Mutations in a nanobody designed against the UPF0235 protein CMH61_00180

The target is the UPF0235 protein CMH61_00180 from the DPANN group, possibly a single domain of it, with the sequence: MSINLSKYITNSTLKVRVVPNSSRTELVEENNQLKLYLKSVPEKGKANRELVRYFRRCLKLSVEIISGKTSRNKVLRIL

The binder is a nanobody of 117 residues, which starts as: QVQLVESGGGLVQAGGSLRLSCAASGITSEIGNMAWYRQDPGKQRALVARIYLSGLPLYDDSVKGRFTISRDNAKNTVHLQMNSLKPEDTAVYYCNAFSLRDREEYWGQGTQVTVSS

Predicted starting complex, target first:
């Protein structure tokens, strides 16, 4: 499913809500918000690495987490 | 740190085309996204198009379908192909780049685009 990411990009940043310990890794749009399901358990570092890998491999975007490294509410910079 | 030099501006008839180019020099090994902005007299600079490191483009609605942004990562250049130009496209166009090393934006000097009716 293709999401129009441009709708969510402000100053080259994206806000996403992370849902860990999921059966699959997938970015979805719910209630005009981006939600990212991750397979990783909710351990610090594992979900963040999976997030960056997902964007790089599946969405072809290089991102870095600029806010919310220990939170499910994350702000990403698109590089 | 990073210097940006625009070229390709000028005077063109409505319906015509121009190709803007921007070359980055200095410490360019870590250039991230690059963009073109425009500035009208008395107004703040406004985004026209941005291209991310991956090649993903983002366009202002007013230029979709008419302008194409592209980049050459080996040469650290960004281009804006401007087709079907209209008099309202008249503005100073600025190159912008985000440095991954400095975590800062850099700006070029601007190039004038003038579209006559």
């Amino acid at each position: 499913m293709s999401i129009n990411l441009s709708k969510y990009i402000t100053n080259s940043t994206l806000k996403v809500r992370v849902v860990p310990n999921s059966s699959r890794t997938e970015l979805v749009e719910e209630n005009n918000q981006l939600k990212l399901y991750l397979k990783s358990v909710p351990e610090k570092g594992k979900a963040n690495r999976e997030l960056v890998r997902y964007f790089r491999r599946c969405l072809k975007l290089s991102v870095e987490i600029i806010s919310g490294k220990t939170s499910r509410n994350k702000v990403l910079r698109i590089l | 740190q990073v210097q940006l030099v625009e070229s390709g501006g000028g005077l063109v008839q409505a319906g015509g085309s121009l190709r803007l180019s921007c070359a980055a020099s200095g410490i360019t090994s870590e250039i991230g996204n690059m963009a073109w902005y425009r500035q009208d007299p008395g107004k703040q600079r406004a985004l026209v198009a941005r291209i991310y490191l991956s090649g993903l483009p983002l366009y202002d609605d007013s230029v979709k379908g008419r302008f194409t942004i592209s980049r050459d990562n080996a040469k650290n250049t960004v281009h804006l192909q401007m087709n079907s130009l209209k008099p309202e496209d008249t503005a100073v166009y600025y190159c912008n780049a985000f440095s991954l090393r400095d975590r800062e934006e850099y700006w070029g000097q601007g190039t004038q685009v003038t579209v006559s009716s």

The site on the target includes Leu5, Ser6, Arg56 and Leu59 in helices, Glu64 and Ile78 in strands, and Ile9, Ser12, Lys60, Leu61, Ser62 and the C-terminal Leu79 in loops, with Arg77 alongside. Residues are numbered sequentially along each chain, not by an antibody scheme. All structures and binding outcomes described here are computational estimates, and none has been measured. Each variant is built on the running best, initially the starting design, and compared with it.

The first variant mutates tyrosine 52 to phenylalanine and leucine 53 to glycine in the binder's CDR2. Tyr52 hydrogen-bonds to target Ser12 and lies against Ser12, Ile78 and Leu79, while Leu53 makes a backbone hydrogen bond with Leu79. The modeled complex suggests that the pair loosens binding. The pose shifts, Gly53 keeps the backbone bond, and Phe52 rests on target Leu61 and Ile78. The lost bond to Ser12 may not be repaid in this arrangement, though the two mutations cannot be judged separately.

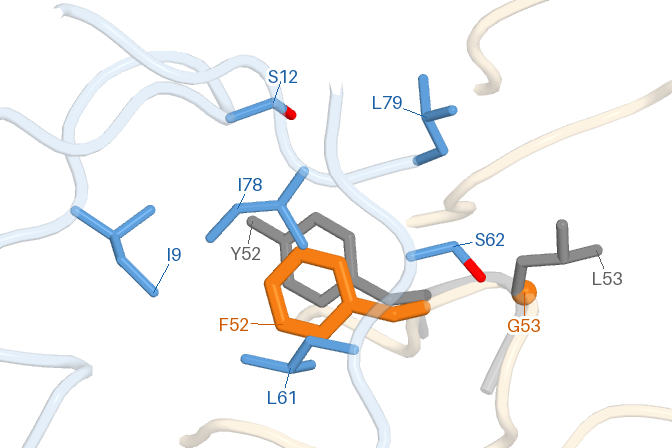
Tyrosine 52 to phenylalanine and leucine 53 to glycine near target Ser12, Leu61, Ile78 and Leu79, with old side chains gray, new ones orange and target residues blue. Each close-up shows one of several predicted models, with close polar atoms joined by dashes; the text goes by what most predictions agree on, which may be fewer bonds.

The next variant takes tyrosine 52 to glycine and, in CDR3, phenylalanine 98 to tryptophan and arginine 103 to phenylalanine. Besides Tyr52's contacts, this involves Phe98's packing on target Arg77 and the salt bridge from Arg103, which also lies near Arg77, to target Glu64. With these in the sequence, affinity is predicted to be far lower. No reliable pose emerges, plausibly because an aromatic anchor and a charge pair vanish together.

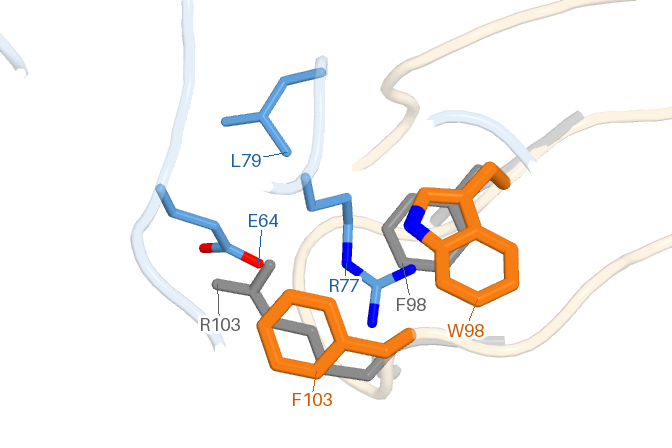
Arginine 103 to phenylalanine and phenylalanine 98 to tryptophan, overlaid on the earlier pose near target Glu64, Arg77 and Leu79.

Leucine 58 to tyrosine and phenylalanine 98 to glutamate replace residues that touch target Ser6 and Arg77, respectively. The result is likely, by prediction, a poorer binder than the running best. Glu98 forms a salt bridge with Arg77, against which binder Arg103 now packs, but Tyr58 finds no lasting contact and binder Ser54 loses its hydrogen bond to the backbone of target Lys60. The new charge pair apparently fails to offset the losses in CDR2.

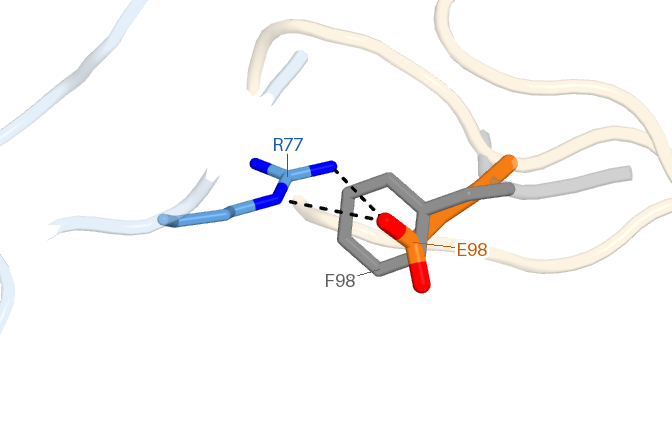
Phenylalanine 98 to glutamate beside target Arg77.

Leucine 56 to threonine and leucine 58 to aspartate alter CDR2 side chains that rest on target Leu61 and Ser6, respectively. Modeling suggests that they greatly weaken binding. The nanobody can no longer be placed with confidence. Shorter, polar side chains probably cover this largely hydrophobic surface poorly, and aspartate is costly to shield from water.

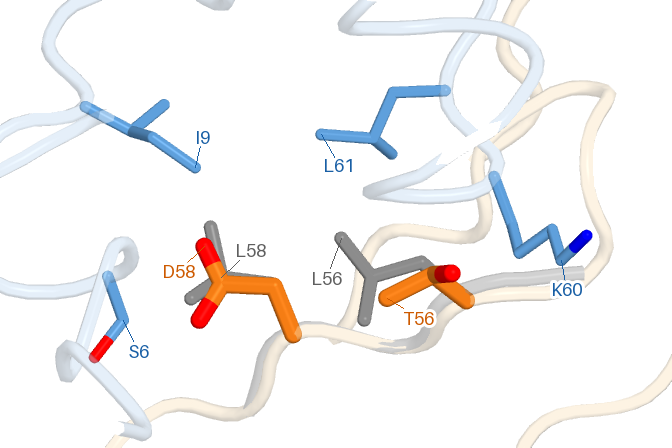
Leucine 56 to threonine and leucine 58 to aspartate, overlaid on the earlier pose near target Ser6, Ile9, Lys60 and Leu61.

Arginine 50 to glutamate reverses the charge of a CDR2 residue that only grazes target Ser12. Once it is in place, predicted affinity is far lower. No dependable pose is found, which so slight a contact does not explain. Arg50 may support the binder's own loops or contribute through its charge.

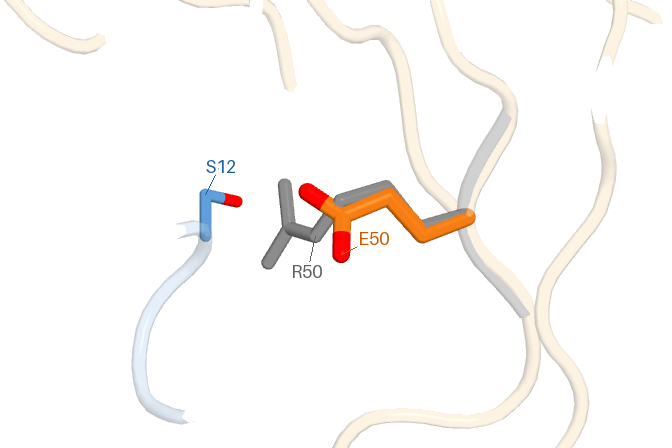
Arginine 50 to glutamate, overlaid on the earlier pose beside target Ser12.

Another variant combines glycine 32 to aspartate in CDR1 with phenylalanine 98 to glycine and leucine 100 to phenylalanine in CDR3. Gly32 brushes target Leu79, Phe98 lies on Arg77, and Leu100 lies on Leu79. This is expected to be a much poorer binder than the running best. Its placement is uncertain, and the added charge, the removed ring and the extra bulk could each contribute.

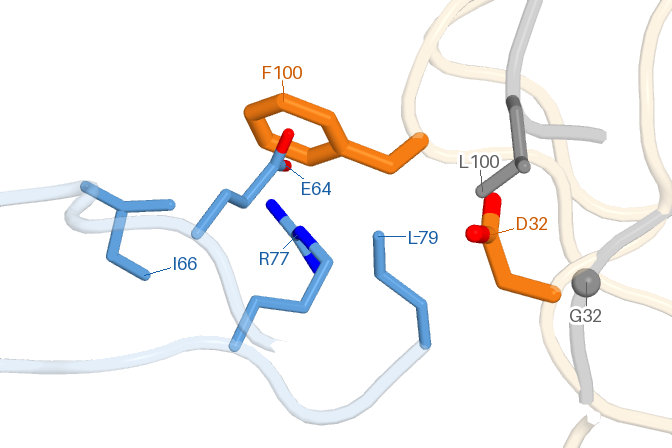
Leucine 100 to phenylalanine and glycine 32 to aspartate, overlaid on the earlier pose near target Glu64, Ile66, Arg77 and Leu79.

Leucine 100 to phenylalanine is then made alone, at the same contact with target Leu79. The modeled complex points to looser binding. Phe100 still packs on Leu79, so the contacts offer no clear cause, although a flat ring may fit less well than an aliphatic chain. The loss is smaller than in the preceding variant, implying that the mutations at 32 and 98 together add harm.

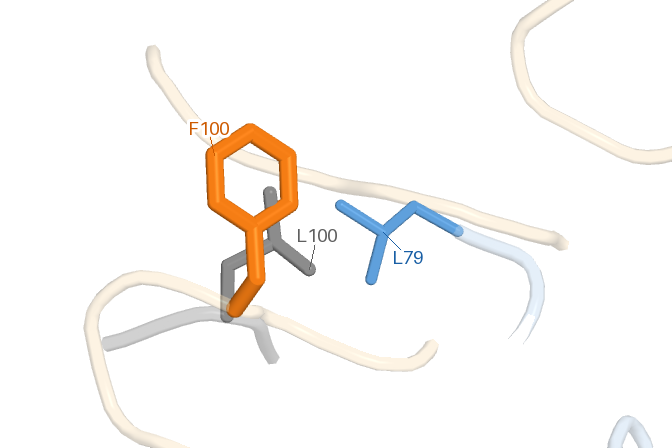
Leucine 100 to phenylalanine against target Leu79.

Leucine 53 to isoleucine and phenylalanine 98 to histidine affect the backbone bond to target Leu79 and the packing on target Arg77. With both present, affinity is predicted to fall. Ile53 touches Leu79 without the hydrogen bond and His98 holds no steady contact, although binder Leu58 now reaches target Ile9. Branching close to the backbone may hinder the bond, and the smaller, more polar ring may pack less well.

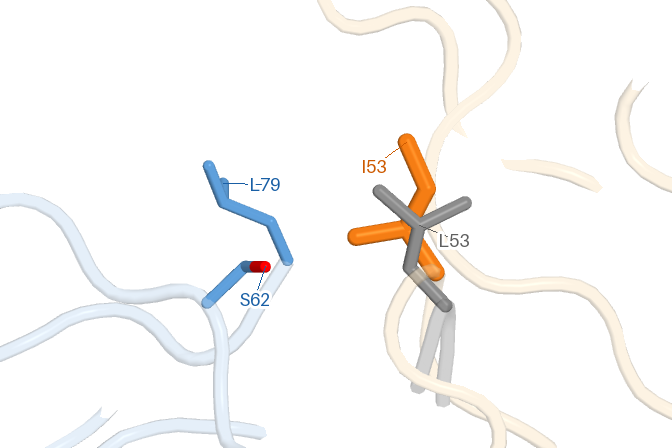
Leucine 53 to isoleucine near target Ser62 and Leu79.

Asparagine 33 to leucine changes a CDR1 residue that hydrogen-bonds to the backbone of target Ile78. The prediction is a much poorer binder than the running best. No convincing pose remains. Leucine is similar in size but cannot hydrogen-bond through its side chain, so it may leave a backbone group at the strand's end without a partner.

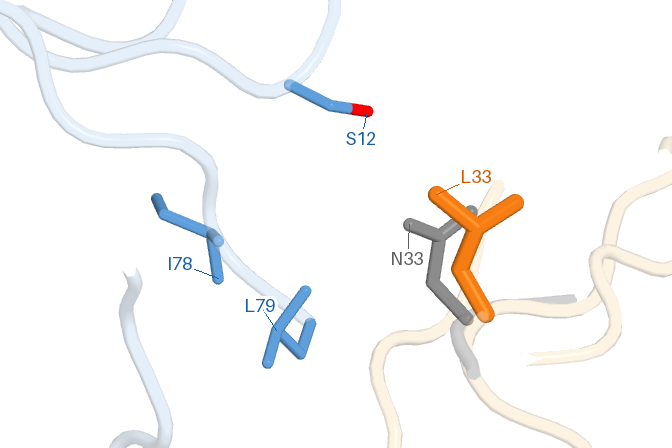
Asparagine 33 to leucine near target Ser12, Ile78 and Leu79.

Tyrosine 52 to phenylalanine and leucine 53 to glycine return, now with serine 54 to glycine. The old residues hydrogen-bond to target Ser12, Leu79 and Lys60, respectively. The modeled complex suggests that this set tightens binding, and it becomes the running best. Phe52 lies on target Leu61 and Ile78, Gly53 gives up the Leu79 bond and skims Lys60, and Gly54 bonds to Lys60 backbone to backbone. Binder Asn33 and Phe98 settle on target Leu79, binder Leu58 reaches Ile9, and both Phe98 and the like-charged Arg103 move away from Arg77. Only Gly54 distinguishes this from the first variant, so it makes the difference in this background, probably by permitting a turn that serine disfavors.

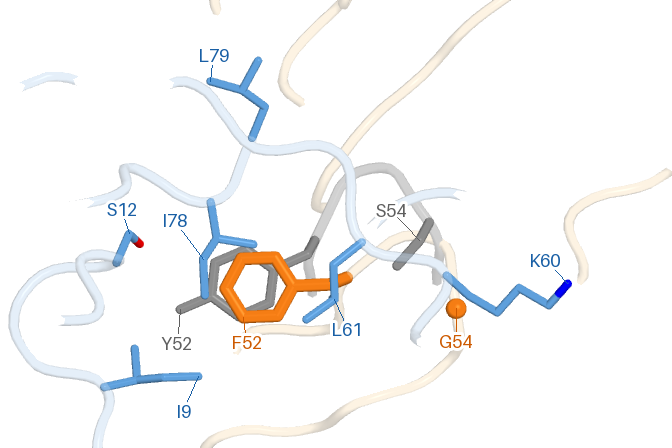
Tyrosine 52 to phenylalanine and serine 54 to glycine near target Lys60, Leu61, Ile78 and Leu79.

Leucine 58 to valine shortens a side chain that now touches target Ser6 and Ile9. Once valine is in the sequence, predicted affinity is higher, and the mutation is carried forward. Val58 keeps the Ile9 contact, binder Phe52 also reaches Ile9, and binder Leu56 gains target Leu5 and Ser6. A compact residue that remains hydrophobic seems to let its neighbors approach the helix more closely.

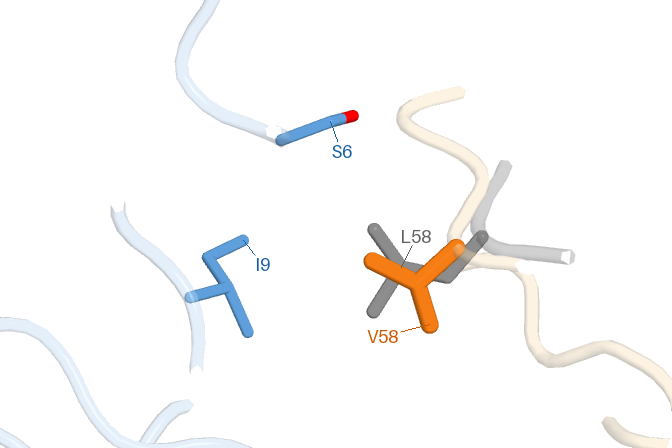
Leucine 58 to valine beside target Ser6 and Ile9.

Methionine 34 to tyrosine and proline 57 to aspartate follow. Met34, in CDR1, has no regular contact with the target, while Pro57, in CDR2, hydrogen-bonds through its backbone to target Ser6. By prediction this is likely a better binder, and it becomes the running best. Tyr34 also stays clear of the target, Asp57 only grazes Ser6, and Phe52 leaves Ile9, but binder Glu30 gains a salt bridge with target Arg56. The benefit may come indirectly from resettled loops, and cannot be assigned to either mutation.

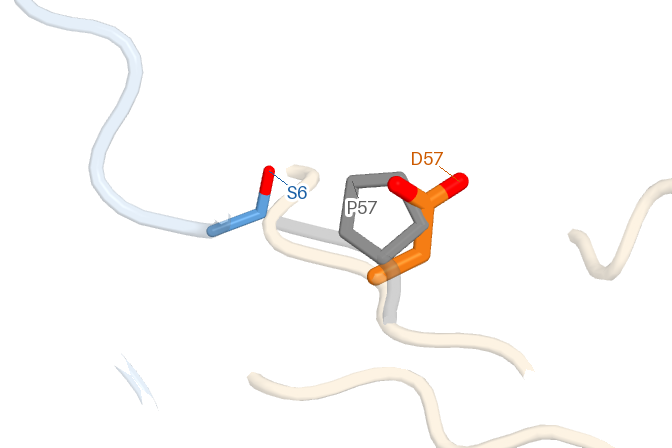
Proline 57 to aspartate beside target Ser6.

The next variant makes phenylalanine 52 to tyrosine, valine 58 to leucine and leucine 100 to isoleucine. In the current model Phe52 touches target Ser12 and Ile78, Val58 touches Ser6 and Ile9, and Leu100 touches Ser62 and Leu79. Modeling suggests that the combination loosens binding. Tyr52 regains the Ser12 hydrogen bond and packs on Ile78 and Leu79, Leu58 touches what valine did, and Ile100 keeps only Leu79. The restored bond is evidently not enough, and undoing the favorable change at 58 is a plausible part of the cost.

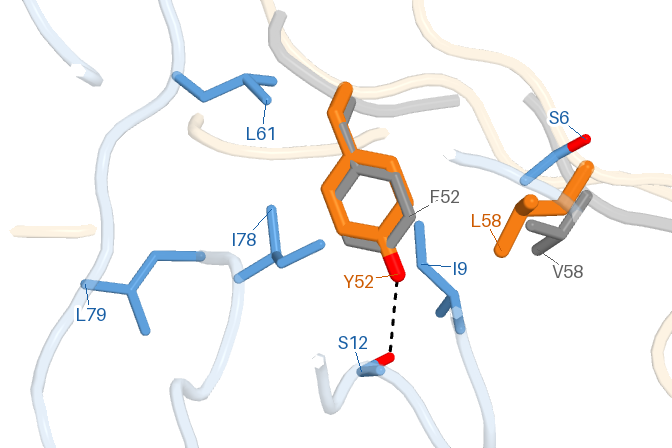
Phenylalanine 52 to tyrosine and valine 58 to leucine near target Ser6, Ile9, Ser12, Ile78 and Leu79.

Phenylalanine 98 to tyrosine adds a hydroxyl to the ring lying on target Leu79. With it, predicted affinity is essentially unchanged, and Phe98 stays. Tyr98 makes the same contact, suggesting that the ring does the work while the hydroxyl neither helps nor interferes.

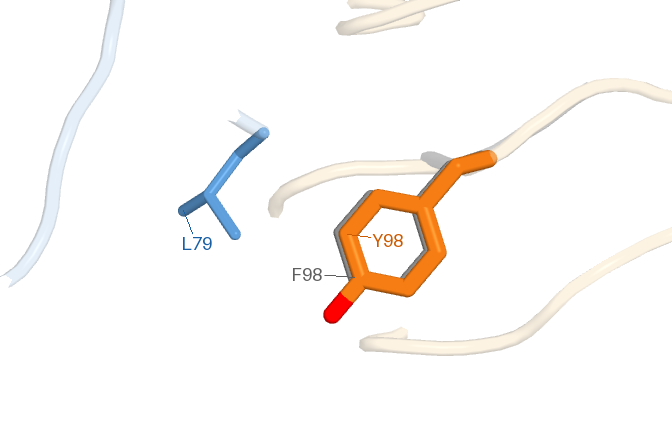
Phenylalanine 98 to tyrosine against target Leu79.

Leucine 100 to isoleucine, made alone, reshapes the side chain touching target Ser62 and Leu79. The variant is expected to be on par with the running best, which keeps its leucine. Ile100 holds Leu79 but not Ser62, so the latter contact seems dispensable. This also points to positions 52 and 58 as the source of the loss when all three changed together.

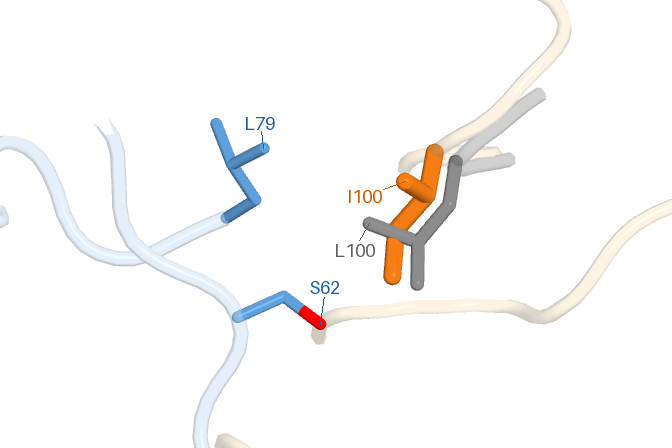
Leucine 100 to isoleucine near target Ser62 and Leu79.

Glycine 53 to phenylalanine and glycine 54 to glutamate add side chains where Gly53 skims target Lys60 and Leu61 and Gly54 bonds to the Lys60 backbone. The modeled complex suggests far looser binding. Phe53 rests on Lys60, but Glu54 loses the backbone bond and forms no lasting contact, despite the nearby lysine. Binder Arg50 gains a hydrogen bond to target Ser12 and Phe52 reaches Ile9, yet these apparently cannot replace the close fit of the glycine turn.

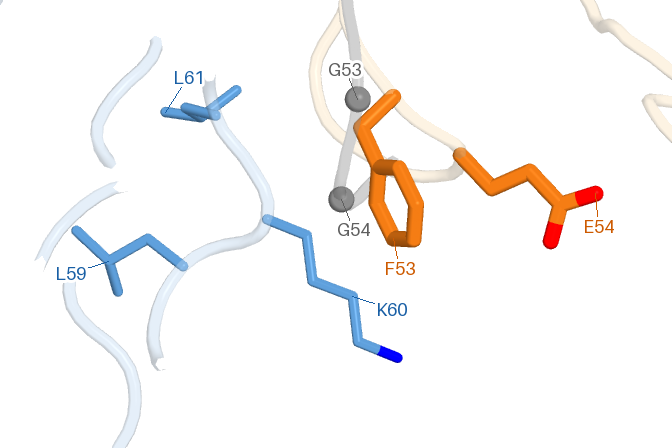
Glycine 53 to phenylalanine and glycine 54 to glutamate near target Leu59, Lys60 and Leu61.

Asparagine 33 to histidine and aspartate 57 to glutamate enlarge a residue packed on target Leu79 and another at the fringe of target Ser6. Once both are present, affinity is predicted to be lower. Each keeps its contact, and binder Arg50 gains a hydrogen bond to target Ser12, so the contacts do not explain the decline. Together with the leucine result, it hints that position 33 is particular about shape as well as polarity.

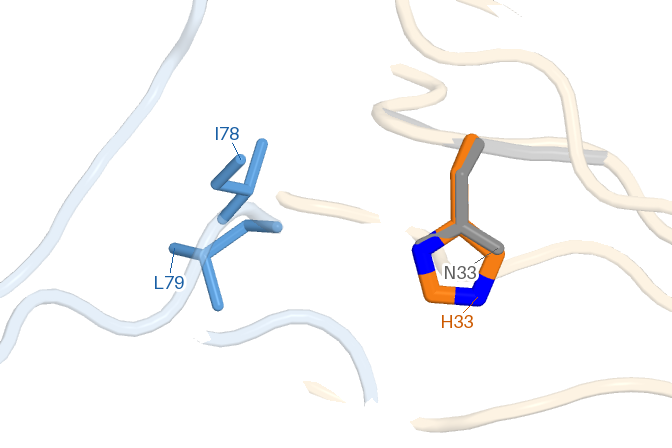
Asparagine 33 to histidine near target Ile78 and Leu79.

Phenylalanine 52 to tryptophan enlarges the ring that sits on target Ser12 and Ile78. The prediction is a binder about equal to the running best, and Phe52 is retained. Trp52 extends to target Ile9 and Leu61 and hydrogen-bonds to the Ile78 backbone, but binder Gly54 loses its bond to Lys60. The gains and the loss appear to cancel.

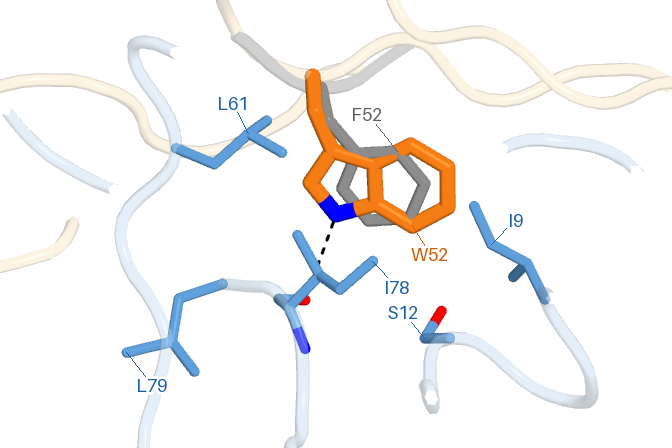
Phenylalanine 52 to tryptophan among target Ile9, Ser12, Leu61, Ile78 and Leu79.

Glycine 53 to isoleucine and glycine 54 to alanine place aliphatic side chains in the turn that skims target Leu61 and bonds to Lys60. Modeling suggests that they loosen binding greatly. Ile53 hardly meets Lys60, and Ala54 touches it without the backbone bond. Binder Phe52 gains target Leu79, while the salt bridge from binder Glu30 to target Arg56 disappears. Again the turn seems to need glycine's conformational freedom, though the two positions are not separated.

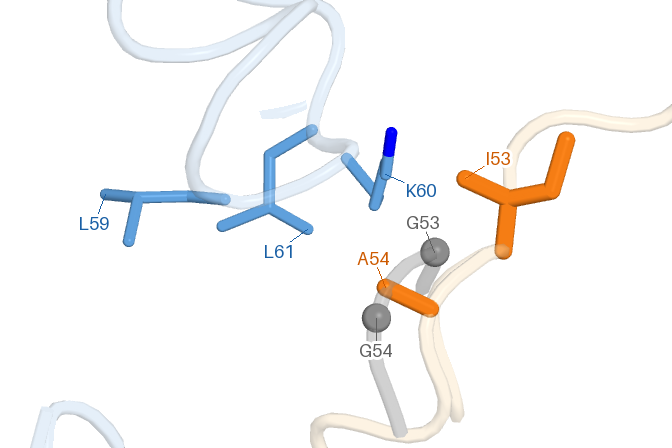
Glycine 54 to alanine and glycine 53 to isoleucine near target Leu59, Lys60 and Leu61.

The best design overall therefore differs from the start at Tyr34, Phe52, Gly53, Gly54, Asp57 and Val58. It has a confidently modeled interface and is predicted to bind far better than the starting design. Its sequence is: QVQLVESGGGLVQAGGSLRLSCAASGITSEIGNYAWYRQDPGKQRALVARIFGGGLDVYDDSVKGRFTISRDNAKNTVHLQMNSLKPEDTAVYYCNAFSLRDREEYWGQGTQVTVSS

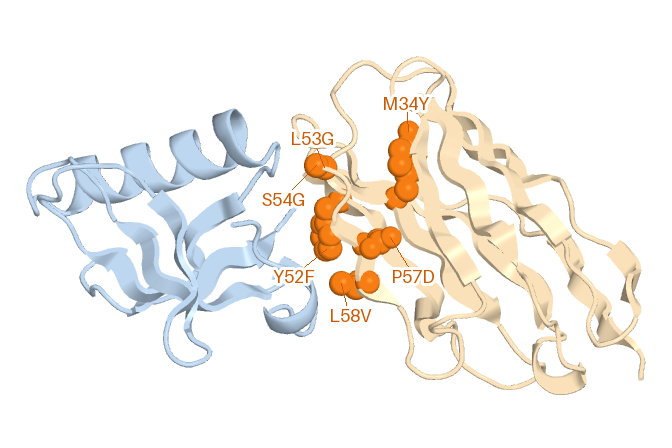
The final complex, with the target pale blue, the binder pale orange and side chains that differ from the start as orange spheres.

For this target, the predictions favor hydrophobic cover from CDR2: phenylalanine or tryptophan at 52 against target Ser12 and Ile78, leucine at 56 across Leu5, Ser6, Ile9 and Leu61, and compact valine at 58 on Ser6 and Ile9. Glycines at 53 and 54 appear to let the binder's backbone bond to target Lys60. Around target Leu79, the favored binder residues are asparagine at 33, phenylalanine or tyrosine at 98, and leucine or isoleucine at 100. Salt bridges from binder Glu30 to target Arg56 and from binder Arg103 to target Glu64 complete the modeled interface, though neither is tested alone.

The predictions disfavor glutamate in place of binder Arg50, leucine at 33 and phenylalanine at 100. On the evidence of combined mutations, they also argue against filling the glycine turn, putting polar residues at 56 and 58, or giving up the six-membered rings at 52 and 98 for glycine. An added hydrogen bond or salt bridge does not by itself raise predicted affinity here, and seems worth having only where the surrounding fit is preserved.